Mutations in a minibinder against a Thermofilaceae 5'-deoxynucleotidase

The binder covers a mostly helical surface of a 5'-deoxynucleotidase from Thermofilaceae, where a loop and the adjoining helices present hydrophobic side chains with charged residues nearby. It is a 91-residue minibinder that meets this surface mainly through its second and third helices. All structures and outcomes here come from structure prediction, and none was measured.

Target sequence: MSLWDTLEAAKWLTRTGWMMRGIPGSDAETVSQHSWEAAVIAFLIASRTKSRGVEVNPYRAATIALFHDLLEGIIGDIPRYVGSLLGEVKNDLERKALRELQVDLEVKEIIEEWLSKRSIESRIAHVADAVATYLQALRYMRNSYPRVEEIAQSMRSKAIEEAKGSVFEDITMGLILEIEKAVP

Starting binder: MLSSGSRRLRNRIVRILFNLLVRFLKRQIRRFGERHGLSPEDVEELLELLDRIAPNLLARIDDMSDDQAEEAFVFLIRFFPNQMRRLAARQ

Predicted starting complex, target first:
């Protein structure tokens, strides 16, 4: 699978979970739109954490979040609820897809960092991924699509749990509150 | 919303439909493999993948909301044909 086919797929592939909750295809967020916003949020969490004196690289956190869904061009979209039930099968699919992806070693290393959660930057990227989905679900609910509420609740809880006990926990909670005030 | 009797009937129906879907997908994987000349190893890989995924979903099927059940069914209907097409394209 070439990088260029995978990037094109990310621009057109809608996130299936939205459409199954009643979002029309014309309004459904694409994988690339999600990845872009997750990268922005990862940068914000990481830069605010760094400003408190923590050793963290905001550019690396954003890059991990930006590339994290590149594998969806190979695997296809796995909806969030189903993905939560797959256990080790999901990891095996992702690692097989990573081996098949025709990209530079540095790109593979960024995606591997996402998969392993071995760095503070990768853990921030995972939190940012959940927050981005939460933010989008809130926007859909504001726009009269109430069936996404389950996704909103699930992603809020995931972001909190992923950040729990970390040096970026308070930053994450603050950002969630900012989002809730901005998207009532 | 549903009485316990109605919920038990609904859960039974959903389980039956899920198991029928899994049997249907296995048949389609085998037929597709024959039609497109996939190796026996590729066909078995898909069947084993389905055997790994289906129990995880079935274990939760009584607890699924209608939206969650639809998500699981639609996932299987889309995911496995996509995997079959990807394997055929590698030939």
């Amino acid at each position: 699978m070439s990088l260029w086919d995978t990037l094109e797929a990310a621009k057109w592939l809608t996130r299936t979970g939205w459409m199954m909750r009643g979002i029309p295809g014309s309004d459904a967020e694409t994988v690339s739109q999600h990845s872009w916003e997750a990268a922005v949020i990862a940068f914000l969490i990481a830069s605010r954490t760094k400003s408190r004196g923590v050793e963290v690289n905001p550019y690396r956190a954003a890059t991990i979040a930006l590339f994290h869904d590149l594998l969806e061009g190979i695997i296809g979209d796995i909806p969030r609820y189903v993905g939560s039930l797959l256990g080790e099968v999901k990891n095996d699919l992702e690692r097989k897809a990573l081996r098949e992806l025709q990209v530079d070693l540095e790109v593979k290393e960024i995606i591997e960092e996402w998969l392993s959660k071995r760095s503070i930057e990768s853990r921030i990227a995972h939190v940012a991924d959940a927050v981005a989905t939460y933010l989008q679900a809130l926007r859909y609910m504001r726009n009269s699509y109430p069936r996404v509420e389950e996704i909103a609740q699930s992603m809020r809880s995931k972001a909190i749990e992923e950040a729990k006990g970390s040096v970026f926990e308070d930053i994450t909670m603050g950002l969630i509150l900012e989002i809730e005030k901005a998207v009532p | 919303m549903l009485s316990s009797g109605s919920r038990r009937l609904r859960n039974r129906i959903v389980r039956i439909l899920f198991n029928l879907l899994v049997r249907f997908l296995k048949r389609q994987i085998r037929r597709f493999g024959e039609r497109h000349g996939l190796s026996p190893e590729d066909v078995e890989e898909l069947l084993e993948l389905l055997d790994r995924i289906a129990p995880n979903l079935l274990a939760r099927i009584d607890d699924m909301s209608d939206d969650q059940a639809e998500e699981a069914f639609v996932f299987l209907i889309r995911f496995f044909p996509n995997q079959m097409r990807r394997l055929a394209a590698r030939q």

Each step applies a set of mutations to the parent sequence, meaning the best design so far. Residues belong to the binder unless marked as the target's.

Step 1. If Arg52→Pro + Asp67→Glu + Arg90→Gln goes ahead, the parent sequence is predicted to be by far the better binder. The variant has no reliable docked structure. In the parent, Arg52 of helix 2 lies against target Val89 and pairs with target Asp92, while Asp67 and Arg90 of helix 3 form salt bridges to target Arg147 and Glu100. Two of these bridges become impossible, and proline probably distorts helix 2.

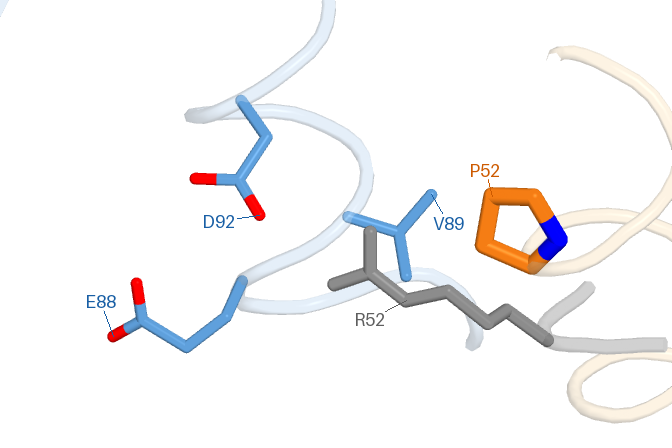
Arg52→Pro near target Glu88, Val89 and Asp92, with the old side chain gray, the new one orange and target residues blue. Throughout, dashed lines are the polar contacts of just the one model drawn; a bond that most other predictions lack is treated as absent in the text.

Step 2. All told, the Ser65→Asp + Gln68→Phe + Asn82→Tyr variant is expected to bind about as well as the parent, which is retained. Loop residue 65 loses a marginal contact with target Glu150. Phe68 keeps the contact with target Tyr81 and adds Glu150. Where Asn82 only grazes the target, Tyr82 rests on its Ile75 and Gly76 and hydrogen-bonds to its Gly73 backbone. The added contacts yield no evident advantage.

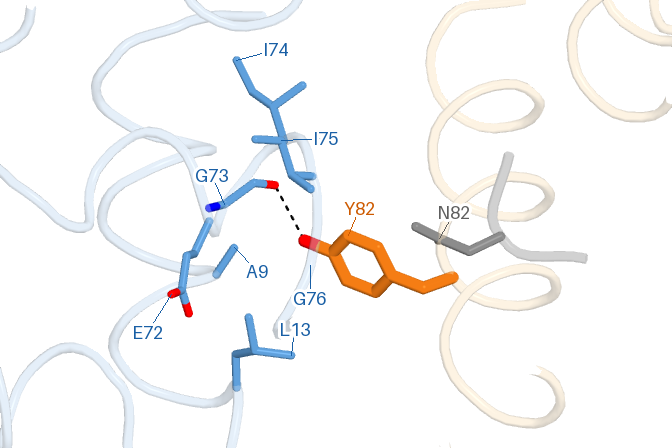
Asn82→Tyr beside target Ala9, Leu13 and Glu72 through Gly76.

Step 3. Arg60→Pro + Met64→Glu + Asn82→Ala is a large loss for predicted binding and is dropped. Pro60 still touches target Leu85, Glu64 adds a hydrogen bond to its neighbor on the target, Tyr81, and Ala82 makes no lasting contact. Elsewhere, Glu71 loses its hydrogen bonds to the backbone of target Tyr81 and Val82, and Phe75 leaves target Pro79. Proline in helix 2 may shift the binder enough to loosen these contacts.

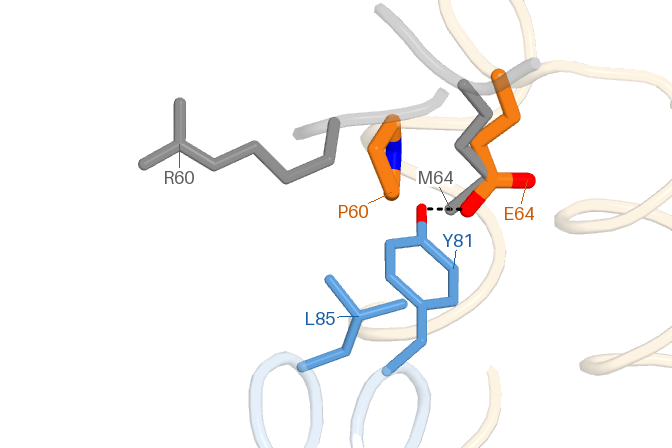
Met64→Glu and Arg60→Pro with target Tyr81 and Leu85.

Step 4. Once Asn56→Trp + Met64→Ala + Ala72→Phe is introduced, the binder is predicted to be much weaker, so the parent stays. No dependable complex is obtained. In the parent, Asn56 hydrogen-bonds to the backbone of target Leu85 and Leu86, Met64 covers target Tyr81, and Ala72 just reaches target Val82. Two large aromatics may crowd this patch while alanine removes packing from it.

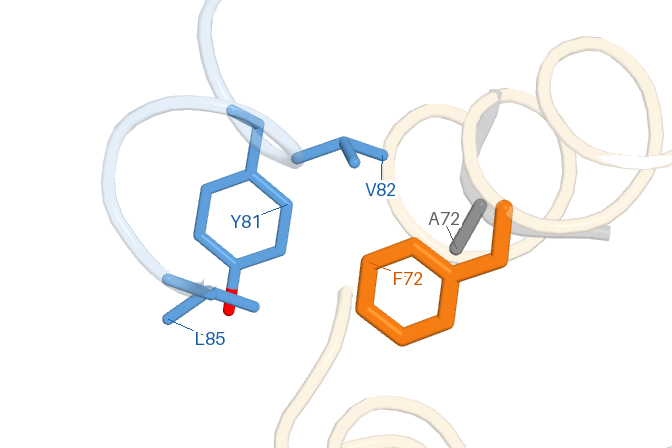
Ala72→Phe near target Tyr81, Val82 and Leu85.

Step 5. If Ala72→Ser + Asn82→His + Arg86→Met goes ahead, the parent is predicted to be outperformed, and this variant replaces it. Ser72 remains at the margin of the interface. His82 turns a glancing contact into hydrogen bonds with the backbone of target Gly73, Ile74 and Gly76. Met86 gives up arginine's links to target Ile74 and Glu100 and settles against the nonpolar target Met1 and Ala9. Arg78 gains hydrogen bonds to target Thr14 and Thr16, while Asp67 loses its bridge to target Arg147 and Phe79 leaves target Leu93. Better anchoring of helix 3 plausibly outweighs the losses, although no single mutation can be credited.

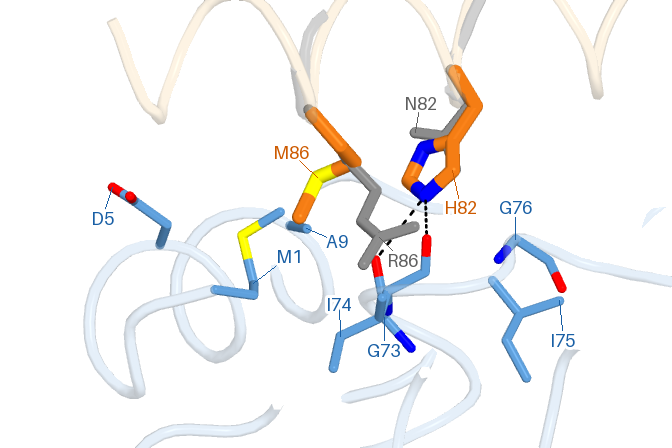
Asn82→His and Arg86→Met with target Met1, Asp5, Ala9 and Gly73 through Gly76, the old binder superimposed on the new pose.

Step 6. All told, the Met64→Arg + Glu71→Ile + Met86→Gln variant binds far more weakly in the model and is discarded. Arg64 stays on target Tyr81 and adds a hydrogen bond, while Gln86 keeps target Met1 but loses Ala9. Ile71 still packs against target Met20, Pro79 and Tyr81, but leaves Val82. Lacking a carboxylate, it cannot accept hydrogen bonds from the backbone of target Tyr81 and Val82, a likely part of the cost.

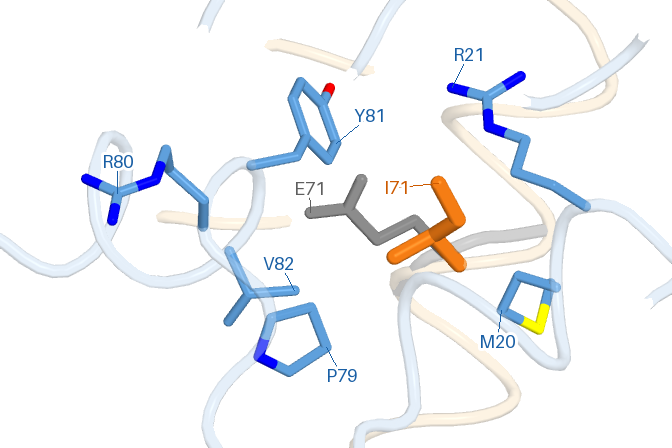
Glu71→Ile among target Met20, Arg21 and Pro79 through Val82.

Step 7. Asn56→Arg + Arg60→Lys + Gln83→Val is predicted to be roughly binding-neutral and is not adopted. Arg56 moves its backbone hydrogen bond from target Leu85 to Leu86, packs against target Leu86 and Val89, and pairs with target Glu88. Lys60 stays on target Leu85, and Val83 exchanges a backbone hydrogen bond to target Ile75 for packing. Phe79 regains target Leu93 as Ile53 loses target Val89. These exchanges appear to balance.

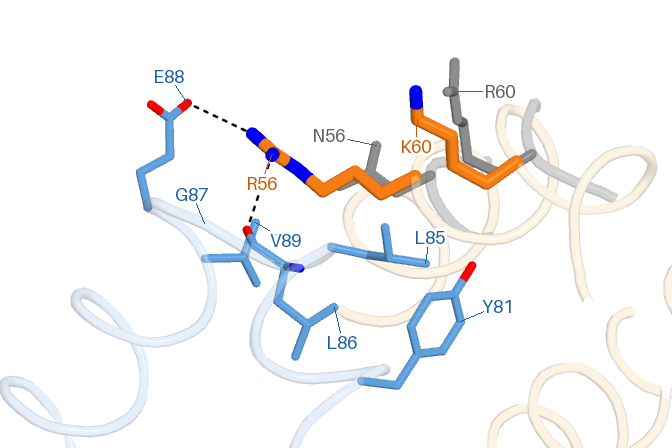
Asn56→Arg and Arg60→Lys beside target Tyr81 and Leu85 through Val89.

Step 8. Once Glu71→Asp + Arg78→Tyr + His82→Lys is introduced, the binder is expected to be weaker, and the parent is kept. Asp71, one carbon shorter, pairs with target Arg21 but loses the backbone bonds to target Tyr81 and Val82 and most of its packing. Tyr78 touches target Thr16 without arginine's hydrogen bonds. Lys82 adds packing, yet of histidine's backbone partners on the target it bonds only to Gly73. Gln83 also loses its bond to target Ile75. New contacts from Glu70 to target Arg147 and Phe79 to target Leu93 apparently cannot offset the thinner hydrogen bonding.

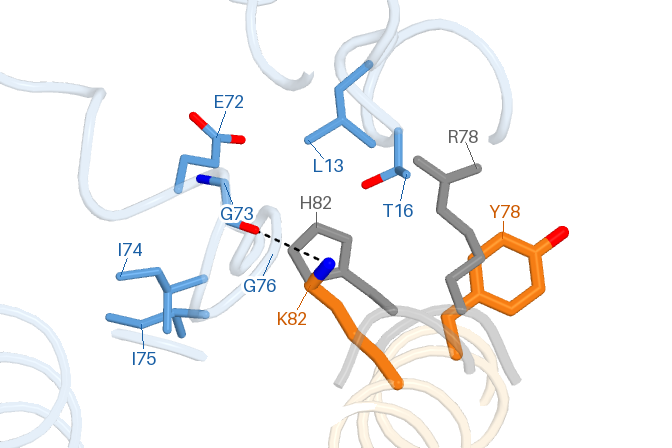
His82→Lys and Arg78→Tyr with target Leu13, Thr16 and Glu72 through Gly76.

Step 9. If Arg60→Ser + Val74→Leu + Ala89→Leu goes ahead, the model has the parent outperformed, so the variant becomes the new parent sequence. Ser60 preserves the contact with target Leu85. In helix 3, Leu74 keeps target Thr16 and reaches Met19, while Leu89 packs against target Asp5 and Trp12, where alanine only brushed Asp5. Arg78 and Arg85 also gain packing on target Met19 and Trp12, respectively. The longer aliphatic side chains probably help by burying more nonpolar surface.

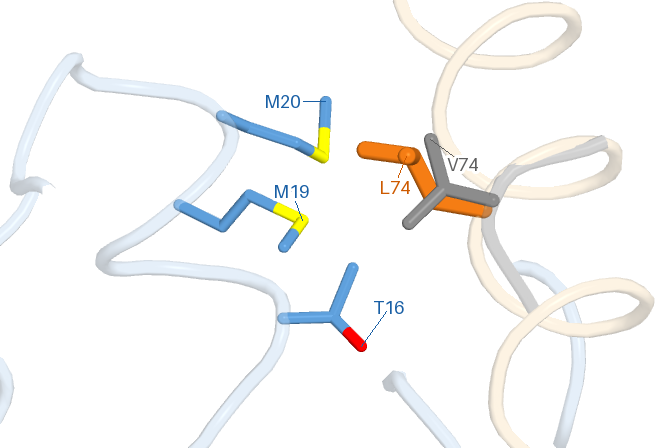
Val74→Leu with target Thr16, Met19 and Met20.

Step 10. All told, the Asn56→Leu + Leu58→Ile + Gln83→Arg variant is computed to bind about as well as the parent, which stands. Leu56 trades the backbone bond to target Leu85 for packing on target Leu86, and residue 58 has no steady target contact in either form. Arg83 bonds to the backbone of target Ile74 instead of Ile75, against which it now rests. Phe79 gains target Gly76, while Leu57 loses target Leu85 and His82 loses its bond to target Ile74. Positions 56 and 83 seem to tolerate different chemistries.

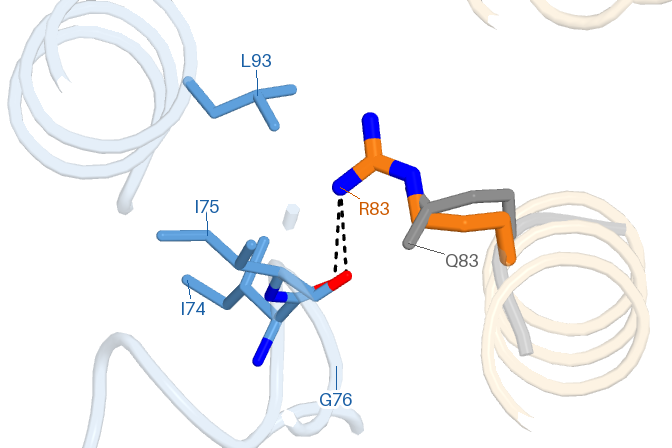
Gln83→Arg near target Ile74, Ile75, Gly76 and Leu93.

Step 11. Asn56→Leu + Glu70→Gly + Gln83→Arg is close to neutral for predicted binding and is not carried forward. Leu56 now covers target Leu86 and Val89, Arg83 behaves as before, and residue 70 still only skims target Met20. Glu71 loses its backbone bonds to target Tyr81 and Val82 but pairs with target Arg21. Asp67 pairs with target Arg147, though close to the like-charged target Glu150. The Glu71 backbone bonds thus seem dispensable here, perhaps because salt bridges compensate.

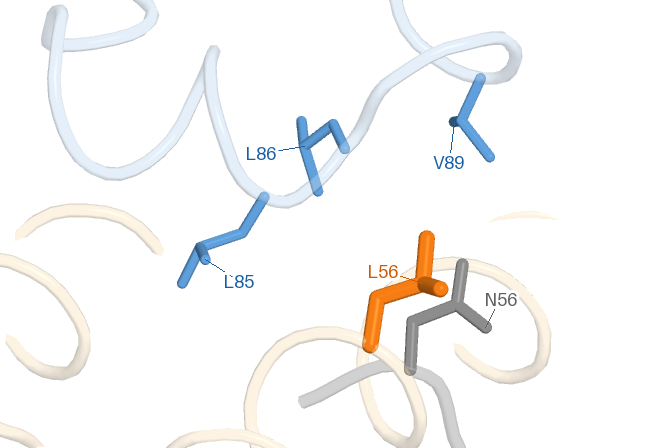
Asn56→Leu with target Leu85, Leu86 and Val89.

Step 12. Once Ser60→Trp + Arg78→Gln + Gln83→Ile is introduced, the modelled binder becomes far weaker and is set aside. It cannot be placed on the target with confidence. In the parent, Arg78 hydrogen-bonds to target Thr14 and Thr16 and lies along Met19, a reach that glutamine probably lacks. Tryptophan may be too bulky beside target Leu85, and Ile83 cannot reproduce glutamine's bond to the backbone of target Ile75.

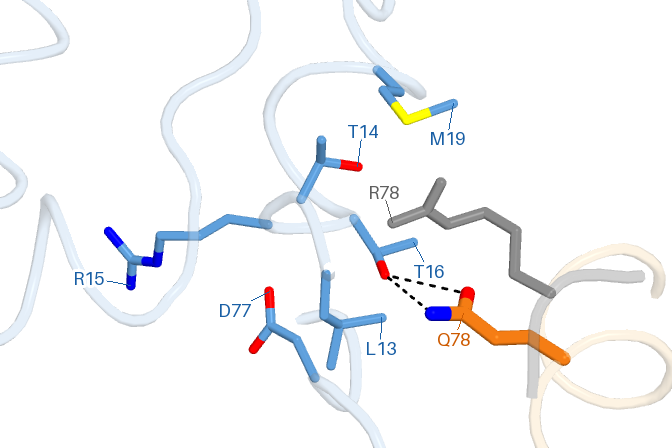
Arg78→Gln near target Leu13 through Thr16, Met19 and Asp77.

Step 13. If Ser72→Val + Gln83→Ile + Leu89→Phe goes ahead, the parent is expected to remain much the better binder and is retained. Again the docking is uncertain. Phenylalanine may fit poorly where Leu89 meets target Asp5 and Trp12, and valine may crowd target Tyr81 and Val82, which Ser72 only grazes. Ile83 is shared with step 12, but the similar Val83 is tolerated in step 7, so the cause is unresolved.

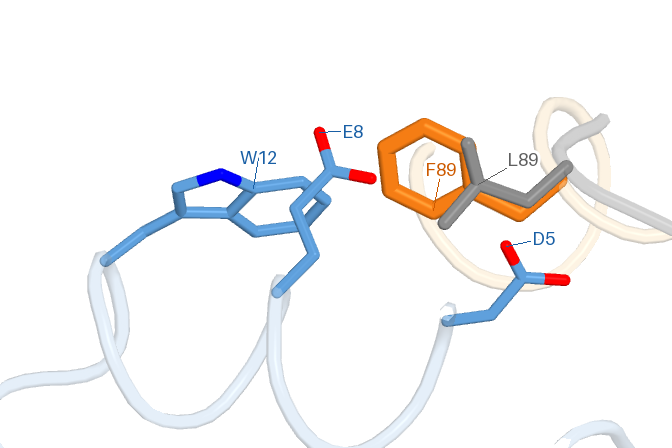
Leu89→Phe with target Asp5, Glu8 and Trp12, the variant superimposed on the earlier design's pose.

Step 14. All told, the Leu49→Ala + Phe75→Asp + Arg85→Asn variant is predicted to bind far more weakly and is rejected. No trustworthy complex emerges. In the parent, Leu49 covers target Leu93, Arg85 lies on target Trp12, and Phe75 sits against target Ile78, Pro79 and Val82. All three side chains shrink, and Asp75 would bring a charge into a hydrophobic patch, which is probably costly.

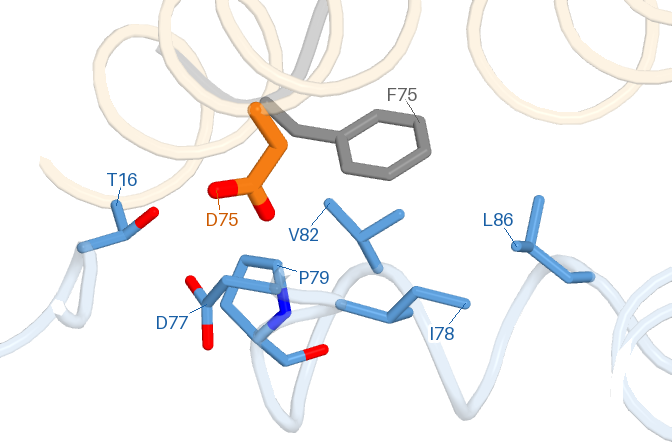
Phe75→Asp with target Thr16, Asp77, Ile78, Pro79, Val82 and Leu86, the variant superimposed on the earlier design's pose.

Step 15. Glu71→Leu + Phe75→Leu + Leu89→Gln is a large loss for computed binding, leaving the parent in place. Leu71 keeps target Met20 and Pro79 but loses both packing and hydrogen bonds at target Tyr81 and Val82. Leu75 no longer reaches target Pro79. Gln89 leaves target Trp12, as does Arg85, and Arg78 leaves target Met19. Helix 3 appears to loosen along its length, despite new contacts from Asp67 to target Arg21 and Leu74 to target Met20.

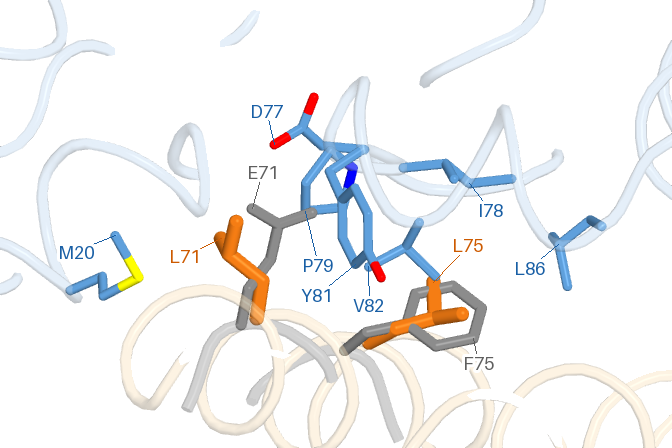
Glu71→Leu and Phe75→Leu with target Met20, Asp77 through Pro79, Tyr81, Val82 and Leu86.

The best design is that of step 9, carrying Arg60→Ser + Ala72→Ser + Val74→Leu + Asn82→His + Arg86→Met + Ala89→Leu. It has a confidently modelled interface and is predicted to bind far better than the starting binder.

Final binder: MLSSGSRRLRNRIVRILFNLLVRFLKRQIRRFGERHGLSPEDVEELLELLDRIAPNLLASIDDMSDDQAEESFLFLIRFFPHQMRMLALRQ

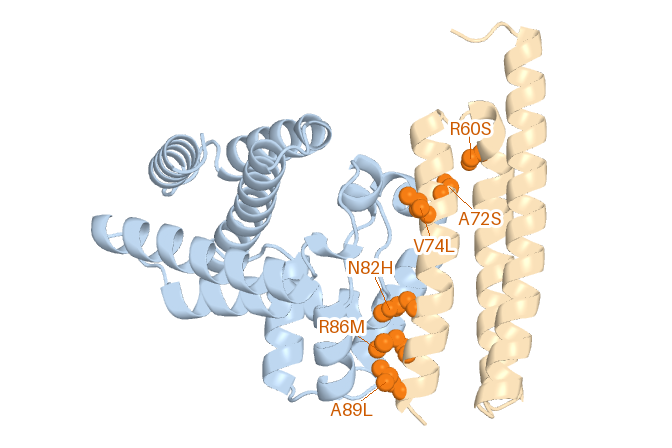
The final complex, with the target pale blue, the binder pale orange and side chains that differ from the start as orange spheres.

The predictions favor a binder whose helix 3 alternates hydrophobic packing with hydrogen bonding, though the grouped mutations leave individual contributions inferred. The packing comes from an aromatic Phe75 on target Ile78, Pro79 and Val82, and from the nonpolar Leu74 on target Thr16 and Met19, Met86 on target Met1 and Ala9, and Leu89 on target Trp12. The favored polar residues are a full-length glutamate at 71 for the backbone of target Tyr81 and Val82, arginine at 78 for target Thr14 and Thr16, and histidine at 82 for the backbone of target Gly73 and Ile74.

Helix 2 supports this by laying Leu49, Ile53 and Leu57 over target Leu93, Val89, Leu86 and Leu85, with salt bridges from Glu45 and Arg52 to target Lys96 and Asp92. Positions 56, 60 and 83 accept several side chains. The predictions disfavor sets of mutations that put proline in helix 2, add bulky aromatics at 56, 60, 72 or 89, shrink or charge Phe75, or replace Glu71, Arg78 or Met64.